# Side-chain swaps in a minibinder against 2-pyrone-4,6-dicarboxylate hydrolase

The target is a bacterial 2-pyrone-4,6-dicarboxylate hydrolase.

Target sequence: MTASSVPHSSSVERPRPALPDNACDAHLHILDARFAPAIAGTPTPTHMTWDDYGLLQKHLGSSRAVIVQAKHYGFDNACLLDAIARSQGKARGIAVVATDISDRELERLDQAGVRGLRFSLWNNANAVASWDTLAPLAARIAELGWHIQLHAAADQLVAHERLIAHLPTPLVIDHMGRLPPHAGLAHPAALLLRRWLEAGKTWIKLSGAYLNSDSGAPNYAPTLETARQMVQWAPTRMFWGSDWPHITEQHKPDDAQLVNLLNDWAGEHRQTILVDNPAYFYGFTD

Starting binder: MLTKRERYVYSNALEEMAYDGLGLKVEGDKAISPDGSVVLDLNDPASAAEAIRLYSAALERQEAAQ

The predicted pose of the binder on its target:
């Protein structure tokens, strides 16, 4: 019998040690051909549905998830909401919305399990307009108890330090702040990240190892130094995320190898990062 | 002319196709192939048709190689 393979993952390894009960993957995307793309005619990649992700969960032994709106859908969160509903309370959502979104629609998203907004701003092509929308939307969602998730280049974190520091919401930094591999912790953004972590406003996703590495698999250098230091600064402010289905990667990584990086990155804090931090932040209960 | 809403949605979706799917480099408002032969304006809806064609071909190759 053909063993069940995990779509968009080489899935050769297993987590070692096994993941703890209630382990959360704090960053993945769902794409499903039932839902129309933002740009008409855009093909939807196959095998990236919630059911497909369930194969990864079975393989890794994770059971909680934070689903992040794919750029594929723009401001249409219907695919995200369908996946959250299919999770039966085991997932939360991070949406992308227009600045003119109604309060009623925000309330609908909240009731459906959305807990924050993502701004992917590292691309200069859309940075100006998107940075302009950050503060107004943050002010509106602060009343819901939501947060901002920010994907920005390290230089952009420095350039927008004042704006970011004054946001009225908690902040989640995607993919370890995208510190350039050659600079790593020497980049000025590292001091900002430390300050924001110590102020208690900011969390960091230990995710996207391939986005932070010159060498890739198996060790994803130089992520060990960067991630270990971030864990030492604030172990209760870290999440792990797979970034499945690894849209940026033509050769899909082994997700078990990715989560096994936490053995060296987190040491004794592995359960805190996989279980306790997301349960606290996203309100998962048993 | 694109509205702000269309521009935001277009740029993010095209970025997924051009940068994430096609491996083009983003330089300002453009996504450019390493040899410069493919140039997509991330703010021009006319680039969307070209991006979709290239991305469809890339996805077909990726699925065939699996």
């Amino acid at each position: 019998m053909t063993a069940s393979s995990v779509p968009h993952s080489s899935s050769v390894e297993r987590p070692r040690p096994a993941l703890p009960d209630n382990a959360c993957d704090a960053h993945l995307h769902i794409l499903d051909a039932r839902f129309a793309p933002a740009i008409a005619g855009t093909p939807t990649p196959t095998h990236m549905t919630w059911d497909d992700y369930g194969l990864l969960q079975k393989h890794l032994g994770s059971s909680r998830a934070v689903i992040v709106q794919a750029k594929h859908y723009g401001f249409d969160n219907a695919c995200l909401l369908d996946a959250i509903a299919r999770s039966q309370g085991k997932a939360r959502g991070i949406a992308v919305v227009a600045t003119d979104i109604s309060d009623r629609e925000l309330e609908r998203l909240d009731q459906a399990g959305v807990r924050g907004l993502r701004f992917s701003l590292w691309n200069n092509a859309n940075a100006v307009a998107s940075w302009d929308t950050l503060a107004p939307l943050a002010a509106r969602i602060a009343e819901l108890g939501w947060h901002i998730q920010l994907h920005a280049a390290a230089d952009q974190l420095v350039a927008h330090e004042r704006l970011i520091a004054h946001l009225p919401t908690p902040l989640v930094i995607d993919h370890m702040g995208r510190l350039p591999p050659h600079a790593g912790l020497a980049h000025p953004a590292a001091l900002l990240l430390r300050r924001w972590l110590e102020a208690g406003k900011t969390w960091i996703k230990l995710s996207g190892a391939y986005l932070n590495s010159d060498s890739g698999a198996p060790n994803y250098a130089p992520t060990l130094e960067t991630a270990r230091q971030m864990v030492q600064w604030a172990p209760t402010r870290m999440f792990w995320g797979s970034d499945w289905p690894h849209i940026t990667e033509q050769h899909k990584p082994d997700d078990a190898q990715l989560v096994n990086l936490l053995n060296d990155w987190a040491g004794e804090h592995r359960q805190t990062i996989l279980v306790d931090n997301p349960a606290y932040f996203y309100g998962f209960t048993d | 002319m694109l509205t702000k809403r269309e521009r935001y949605v277009y740029s993010n979706a095209l970025e997924e196709m051009a940068y994430d799917g096609l491996g083009l480099k983003v330089e300002g408002d453009k996504a450019i192939s390493p040899d410069g032969s493919v140039v997509l304006d991330l703010n021009d809806p006319a680039s969307a048709a070209e991006a979709i064609r290239l991305y469809s071909a890339a996805l077909e190759r990726q699925e065939a190689a699996q």

All structures and binding outcomes here are computed predictions, with no affinity measurement behind them.

## The binder's loops and second helix

Trial 1 makes D20N in the starting binder, our first template. Asp20 lies in a loop and rests against the target's Thr248. If D20N is engineered into this binder, the target is predicted to find it an essentially unchanged partner. Asn20 only grazes Thr248, while the binder's Ser11 gains a hydrogen bond to the target's Asn126. The negative charge at position 20 appears dispensable, and the template stays.

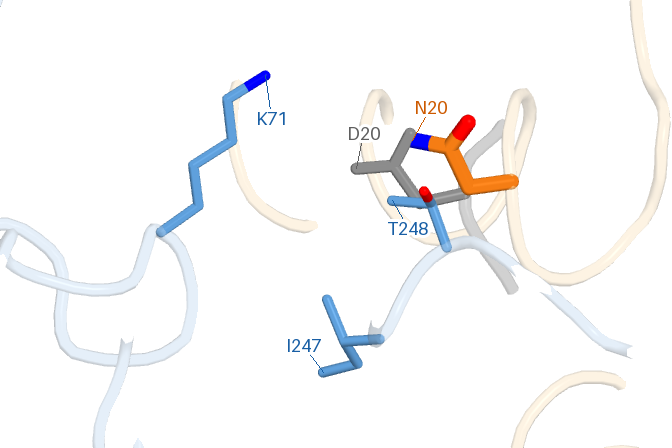
D20N near the target's Lys71, Ile247 and Thr248, with the old side chain gray, the new one orange and target residues blue. In every panel, a dashed line is a polar contact in that particular model; only those that persist from model to model count as bonds in the text.

Trial 2 combines D29F+I52M. Loop residue Asp29 brushes the target's Asn124 and Ala125, and Ile52, in the second helix, lies against the target's Gly41 and Thr42. In this binder, the pair sharply reduces predicted binding. No reliable bound arrangement emerges, so we have no contacts to interpret and cannot separate the swaps. Neither is kept.

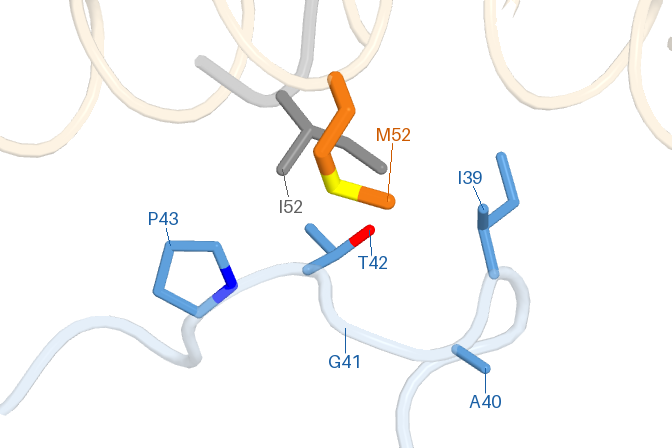
I52M beside the target's stretch from Ile39 to Pro43.

## Along the first helix

Trial 3 reverses a charge with R5E. Arg5, early in the first helix, leans on the target's Phe75. With R5E, the modelled binder grips the target better. Glu5 retains Phe75, reaches the target's Ala98 and Thr99, and hydrogen-bonds to both the backbone and side chain of Thr99. A carboxylate is a good acceptor, and these bonds probably outweigh repulsion from the target's nearby Asp100. The binder's Ser11 also bonds to the target's Asn126, though that brought no gain in trial 1. R5E enters the template.

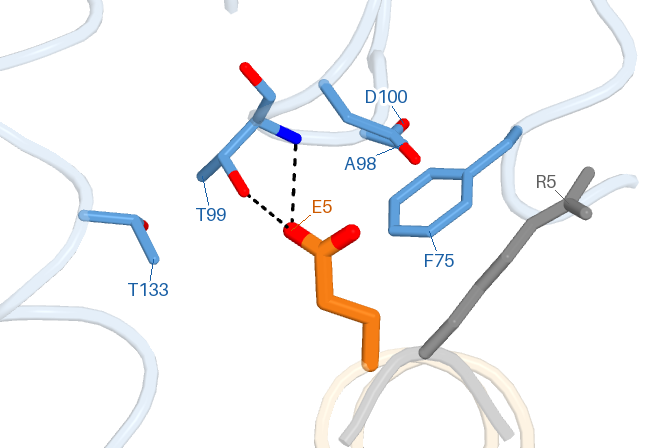
R5E among the target's Phe75, Ala98, Thr99, Asp100 and Thr133.

Trial 4 is another charge reversal, E16K. Glu16 sits against the target's Lys71, His72 and Ile247 and hydrogen-bonds to the His72 backbone. With E16K, the predicted association of binder and target deteriorates severely. The variant has no dependable placement on the target. A positive charge beside Lys71 is a plausible cause, and the swap is dropped.

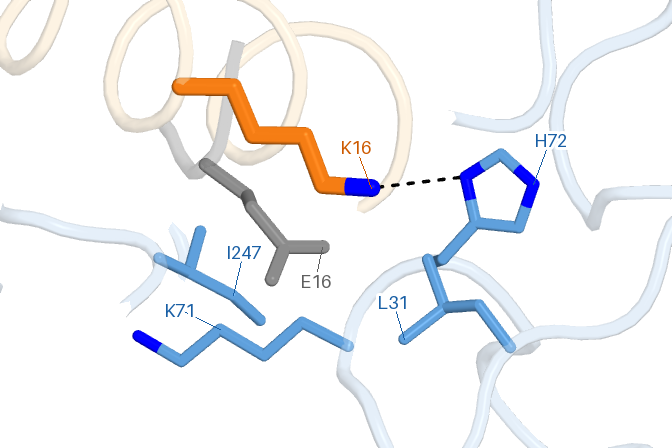
E16K with the target's Leu31, Lys71, His72 and Ile247.

Trial 5 pairs N12S+Q66R. Asn12, midway along the first helix, touches the target's Lys71, whereas the terminal Gln66 has no lasting contact. After N12S+Q66R, the computed affinity for the target is much higher. Ser12 keeps Lys71 and adds a hydrogen bond to the target's Asn126, while Arg66 finds no steady partner. Elsewhere, the binder's Tyr19 leaves the target's Trp122 for Ile247 and bonds through its backbone to Gln250, and the binder's Asp29 bonds to the target's Asn124. A smaller residue at position 12 may let the helix seat better, but neither swap is tested alone. Both join the template.

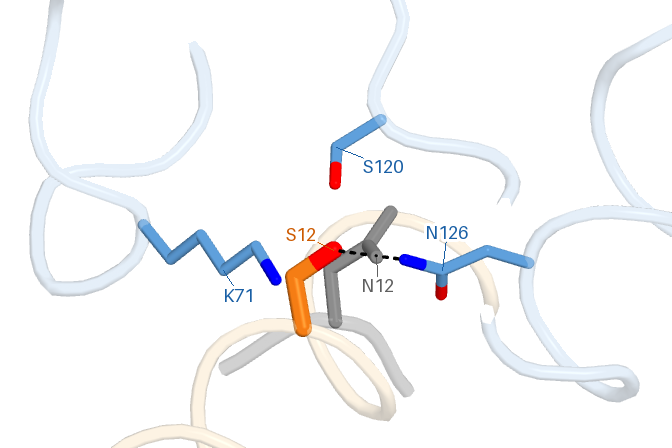
N12S with the target's Lys71, Ser120 and Asn126.

Trial 6 makes S12M, replacing the serine that touches the target's Lys71 and bonds to its Asn126. Where S12M is made, the binder's predicted affinity slips. Met12 still meets Lys71 but loses the hydrogen bond. The binder's Asp29 also loses its bond to the target's Asn124, and its Tyr19 regains contact with the target's Trp122. This site seems to prefer a small polar side chain, so Ser12 stays.

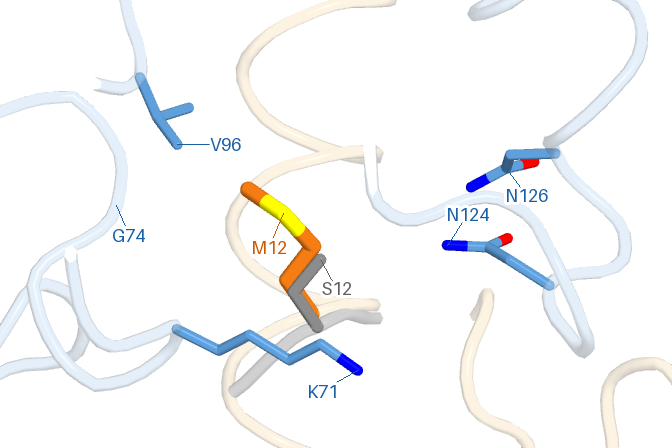
S12M among the target's Lys71, Gly74, Val96, Asn124 and Asn126.

Trial 7 combines Y8F+M17Q. Tyr8 hydrogen-bonds to the backbone of the target's Ser120 and lies against its Leu121, Asn126 and Ser130, while Met17 contacts the target's Thr42. If Y8F+M17Q is engineered into this binder, the target is expected to find it a far looser partner. The complex cannot be modelled with confidence. Removing the tyrosine hydroxyl or making position 17 polar could each be responsible, and the template keeps both old residues.

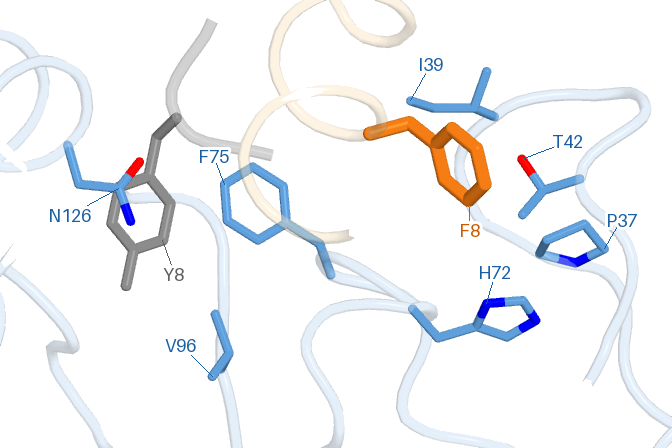
Y8F, with the variant overlaid on the template's pose, shown with target residues including His72, Phe75, Val96 and Asn126.

Trial 8 makes K4H+E15T. Lys4 touches the target's Ala129 and forms a salt bridge with its Asp132. Glu15 forms a salt bridge with the target's Lys71 and a hydrogen bond with its Asn123. In this binder, K4H+E15T reduces modelled binding. His4 keeps Ala129 and Thr15 keeps Asn123, but the salt bridges disappear. The binder's Tyr8 also loses its bond to the target's Ser120, and its Tyr19 trades the target's Ile247 and Gln250 for Trp122. Lost charge pairing is a likely cause, though each swap's share is unknown. The pair is set aside.

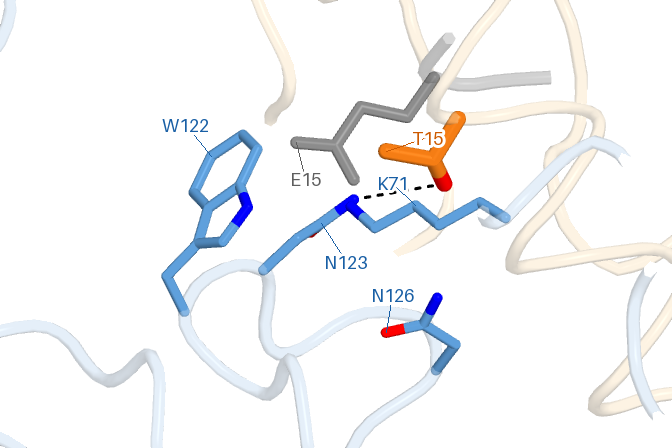
E15T beside the target's Lys71, Trp122, Asn123 and Asn126.

## The loops facing Gln250 and Asn124

Trial 9 is G21V, at a loop glycine that only skims the target's Gln250. With G21V, the binder is predicted to grip the target worse. Val21 makes no firmer contact, and the binder's nearby Tyr19 lets go of the target's Ile247 and Gln250. Glycine allows backbone angles that valine resists, so the swap may distort the turn that positions Tyr19. Gly21 remains.

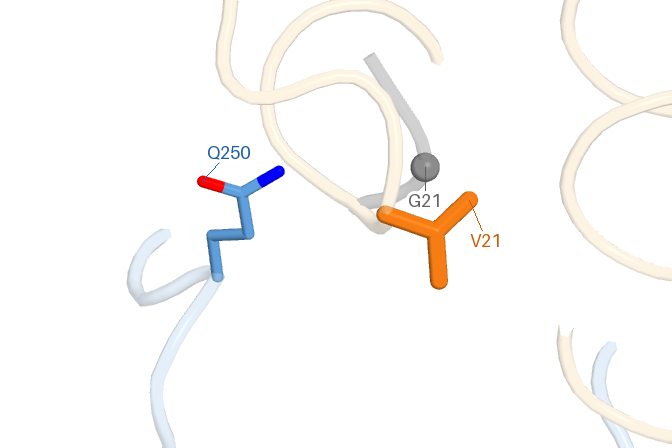
G21V next to the target's Gln250.

Trial 10 makes D29K. In the present template, Asp29 rests on the target's Asn124 and hydrogen-bonds to it. With D29K, the computed association seems to deteriorate. Lys29 merely brushes the target's Ala125, and a new contact between the binder's Leu14 and the target's Ile39 does not compensate. A short hydrogen-bond acceptor probably suits Asn124 better than a long, flexible cation. Asp29 is retained.

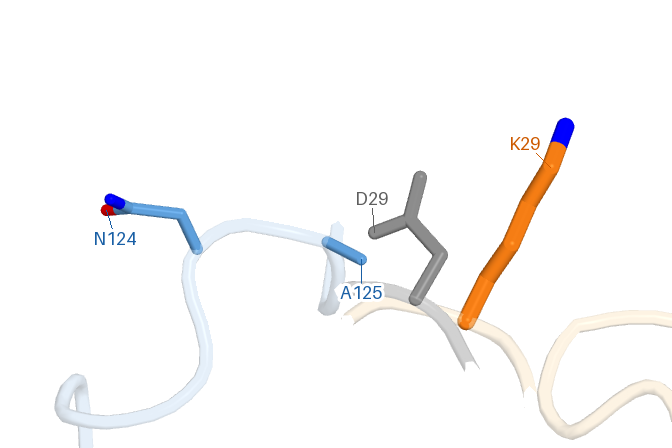
D29K near the target's Asn124 and Ala125.

## The first helix against Asn126, Thr99 and Lys71

Trial 11, S11A, removes the hydroxyl of Ser11, a residue that hydrogen-bonds to the target's Asn126. After S11A, the predicted affinity is much lower. Ala11 hardly reaches Asn126. Alanine generally stabilizes helices and adds no bulk, so the missing hydrogen bond is the most likely explanation. The template keeps Ser11.

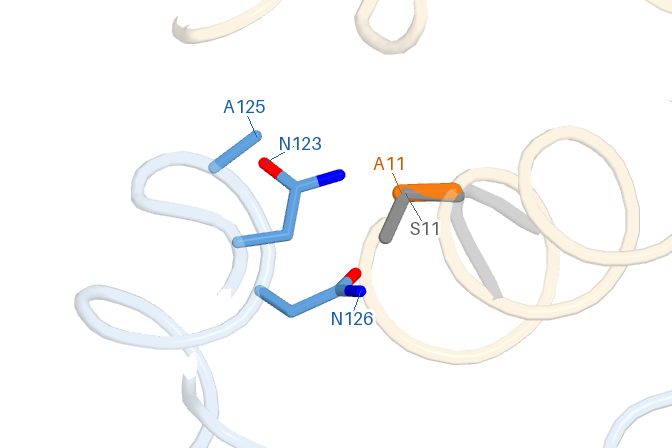
S11A with the target's Asn123, Ala125 and Asn126.

Trial 12 makes E5V. Glu5 contacts the target's Phe75, Ala98 and Thr99, with hydrogen bonds to the last. Where E5V is made, the binder's modelled affinity falls steeply. Val5 touches only Phe75. The binder's Tyr8, Tyr19 and Asp29 also lose their links to the target's Ser120, Ile247 and Asn124, respectively. Arginine and valine both reach Phe75, so glutamate's advantage probably lies in engaging Thr99. Glu5 stays.

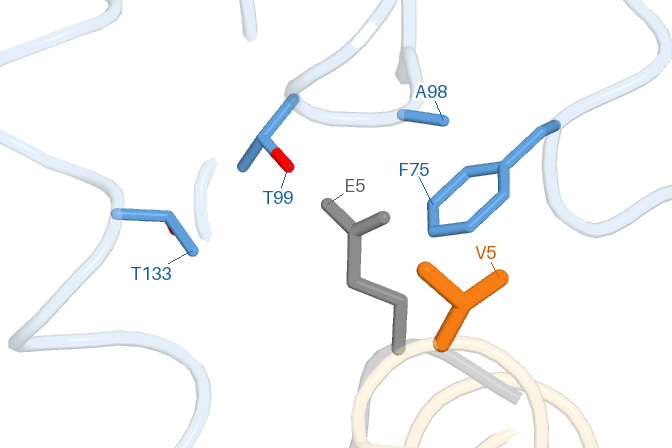
E5V among the target's Phe75, Ala98, Thr99 and Thr133.

Trial 13 is E16F, replacing the glutamate that lies against the target's Lys71, His72 and Ile247 and bonds to the His72 backbone. If E16F is engineered into this binder, the target is predicted to find it a tighter partner. Phe16 gives up the hydrogen bond but keeps those neighbors and adds the target's Leu31 and Pro45. The binder's Glu15 now also packs against the target's Lys71, and its Ala48 meets the target's Ile39. The site looks like a largely nonpolar pocket with a positive edge, which would explain why a ring outperforms glutamate and lysine fares badly. E16F is carried forward.

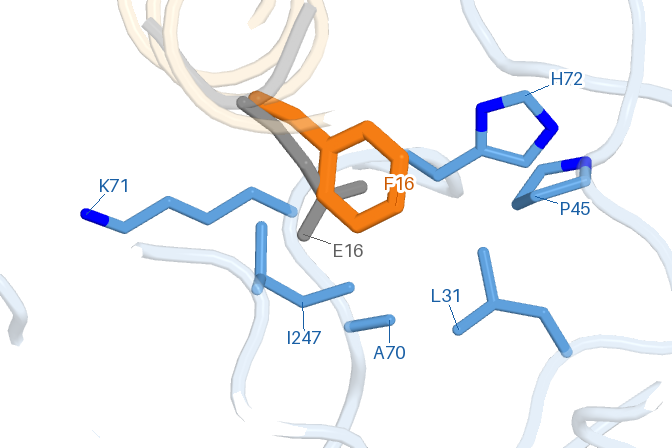
E16F among the target's Leu31, Pro45, Ala70, Lys71, His72 and Ile247.

## The Pro43–Pro45 loop and the Phe75 patch

Trial 14 pairs D20Q+L59I. Asp20 now rests on the target's Ile247, and Leu59, in the second helix, covers the target's Pro43 and Pro45. In this binder, D20Q+L59I greatly reduces predicted binding. Gln20 touches both Ile247 and Pro45, but Ile59 loses Pro45 and scarcely meets Pro43. The binder's Tyr19 loses its bond to the target's Gln250, and its Arg66 loses a contact it has in this template with the target's His47. Poorer packing on the prolines may be the cause, but Gln20 cannot be excluded. Neither swap is adopted.

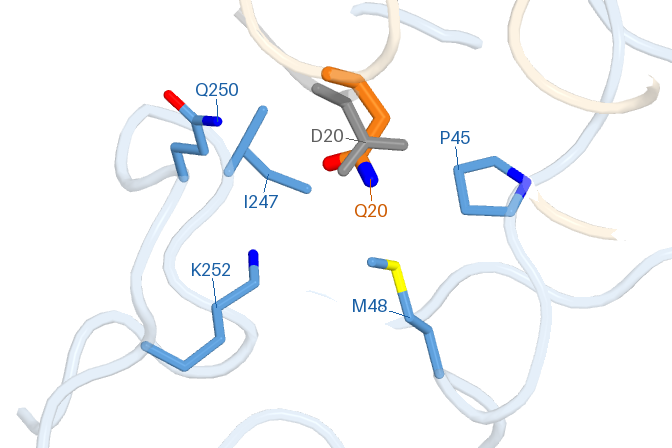
D20Q near the target's Pro45, Met48, Ile247, Gln250 and Lys252.

Trial 15 tests Y8F alone. In this template, Tyr8 lies against the target's Phe75, Asn126 and Ser130, without its earlier bond to Ser120. With Y8F, the modelled binder grips the target about the same. Phe8 keeps these contacts, adds the target's Val96 and bonds to Asn126 through its backbone, while the binder's Asp29 bonds to the backbone of the target's Ala125. The ring appears sufficient here. That casts suspicion on M17Q in trial 7, although the template has changed since then. Tyr8 stays.

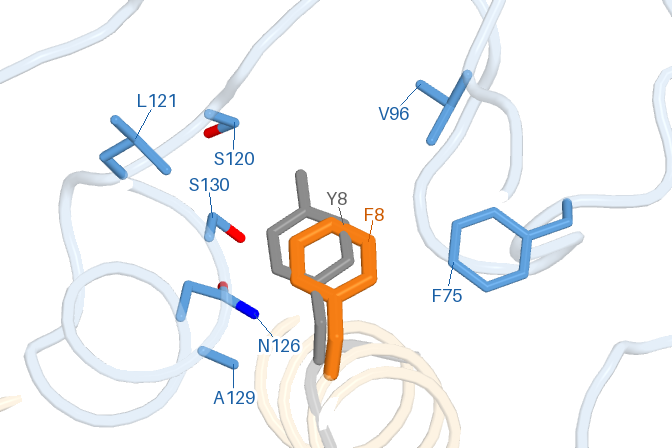
Y8F among target residues including Phe75, Val96, Ser120, Asn126 and Ser130.

Trial 16 makes L59V, shortening the leucine that covers the target's Pro43 and Pro45. With L59V, the predicted association deteriorates drastically. No trustworthy binding geometry is found. Valine and isoleucine both branch close to the backbone and favor helices less than leucine does, so reach, shape or helix stability may underlie both this result and trial 14. Leu59 remains.

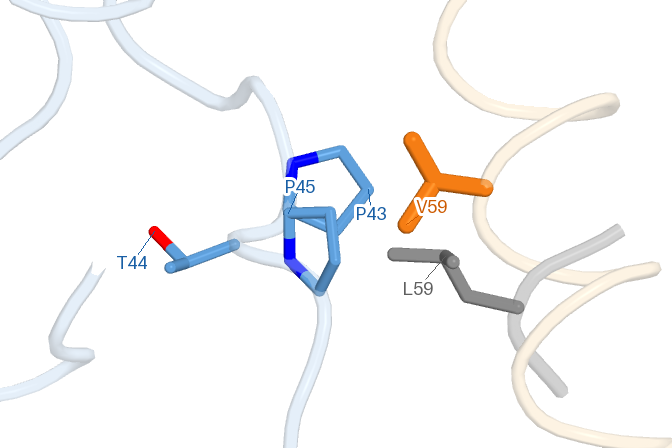
L59V beside the target's Pro43, Thr44 and Pro45.

## The whole interface

The best design is the template from trial 13, carrying R5E+N12S+E16F+Q66R. It is predicted to bind far better than the starting binder, and its interface is modelled with confidence.

Final binder: MLTKEERYVYSSALEFMAYDGLGLKVEGDKAISPDGSVVLDLNDPASAAEAIRLYSAALERQEAAR

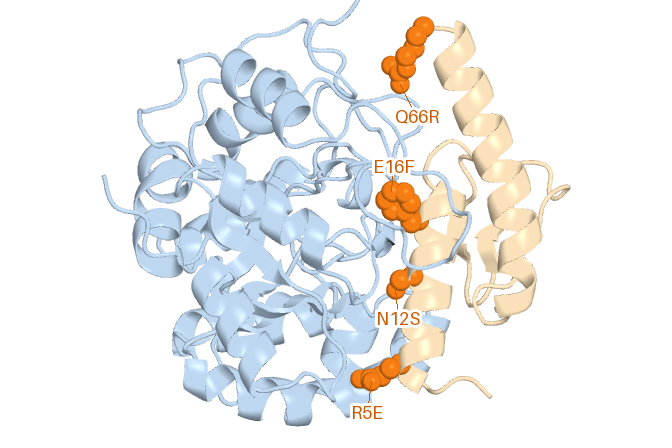
The final complex, with the target pale blue, the binder pale orange and the side chains that differ from the start as orange spheres.

The predictions favor a first helix that combines well-placed polar groups with aromatic packing. They favor glutamate at binder position 5 for the target's Thr99, and small hydroxyl side chains at 11 and 12 for its Asn126. Position 8 accepts either tyrosine or phenylalanine against the target's Phe75, and position 16 does best with phenylalanine in the pocket lined by the target's Leu31, Pro45, Lys71, His72 and Ile247. The binder's Lys4 and Glu15, tested only together, seem worth keeping opposite the target's Asp132 and Lys71.

Beyond that helix, the predictions favor the binder's Gly21 in the turn, Asp29 facing the target's Asn124, and Leu59 over the target's Pro43 and Pro45. The binder's Met17 and Ile52 also contact the target, but their individual importance is unresolved, as is that of Arg66. The models argue against lysine at binder positions 16 or 29, methionine at 12, alanine at 11, and valine at 5, 21 or 59.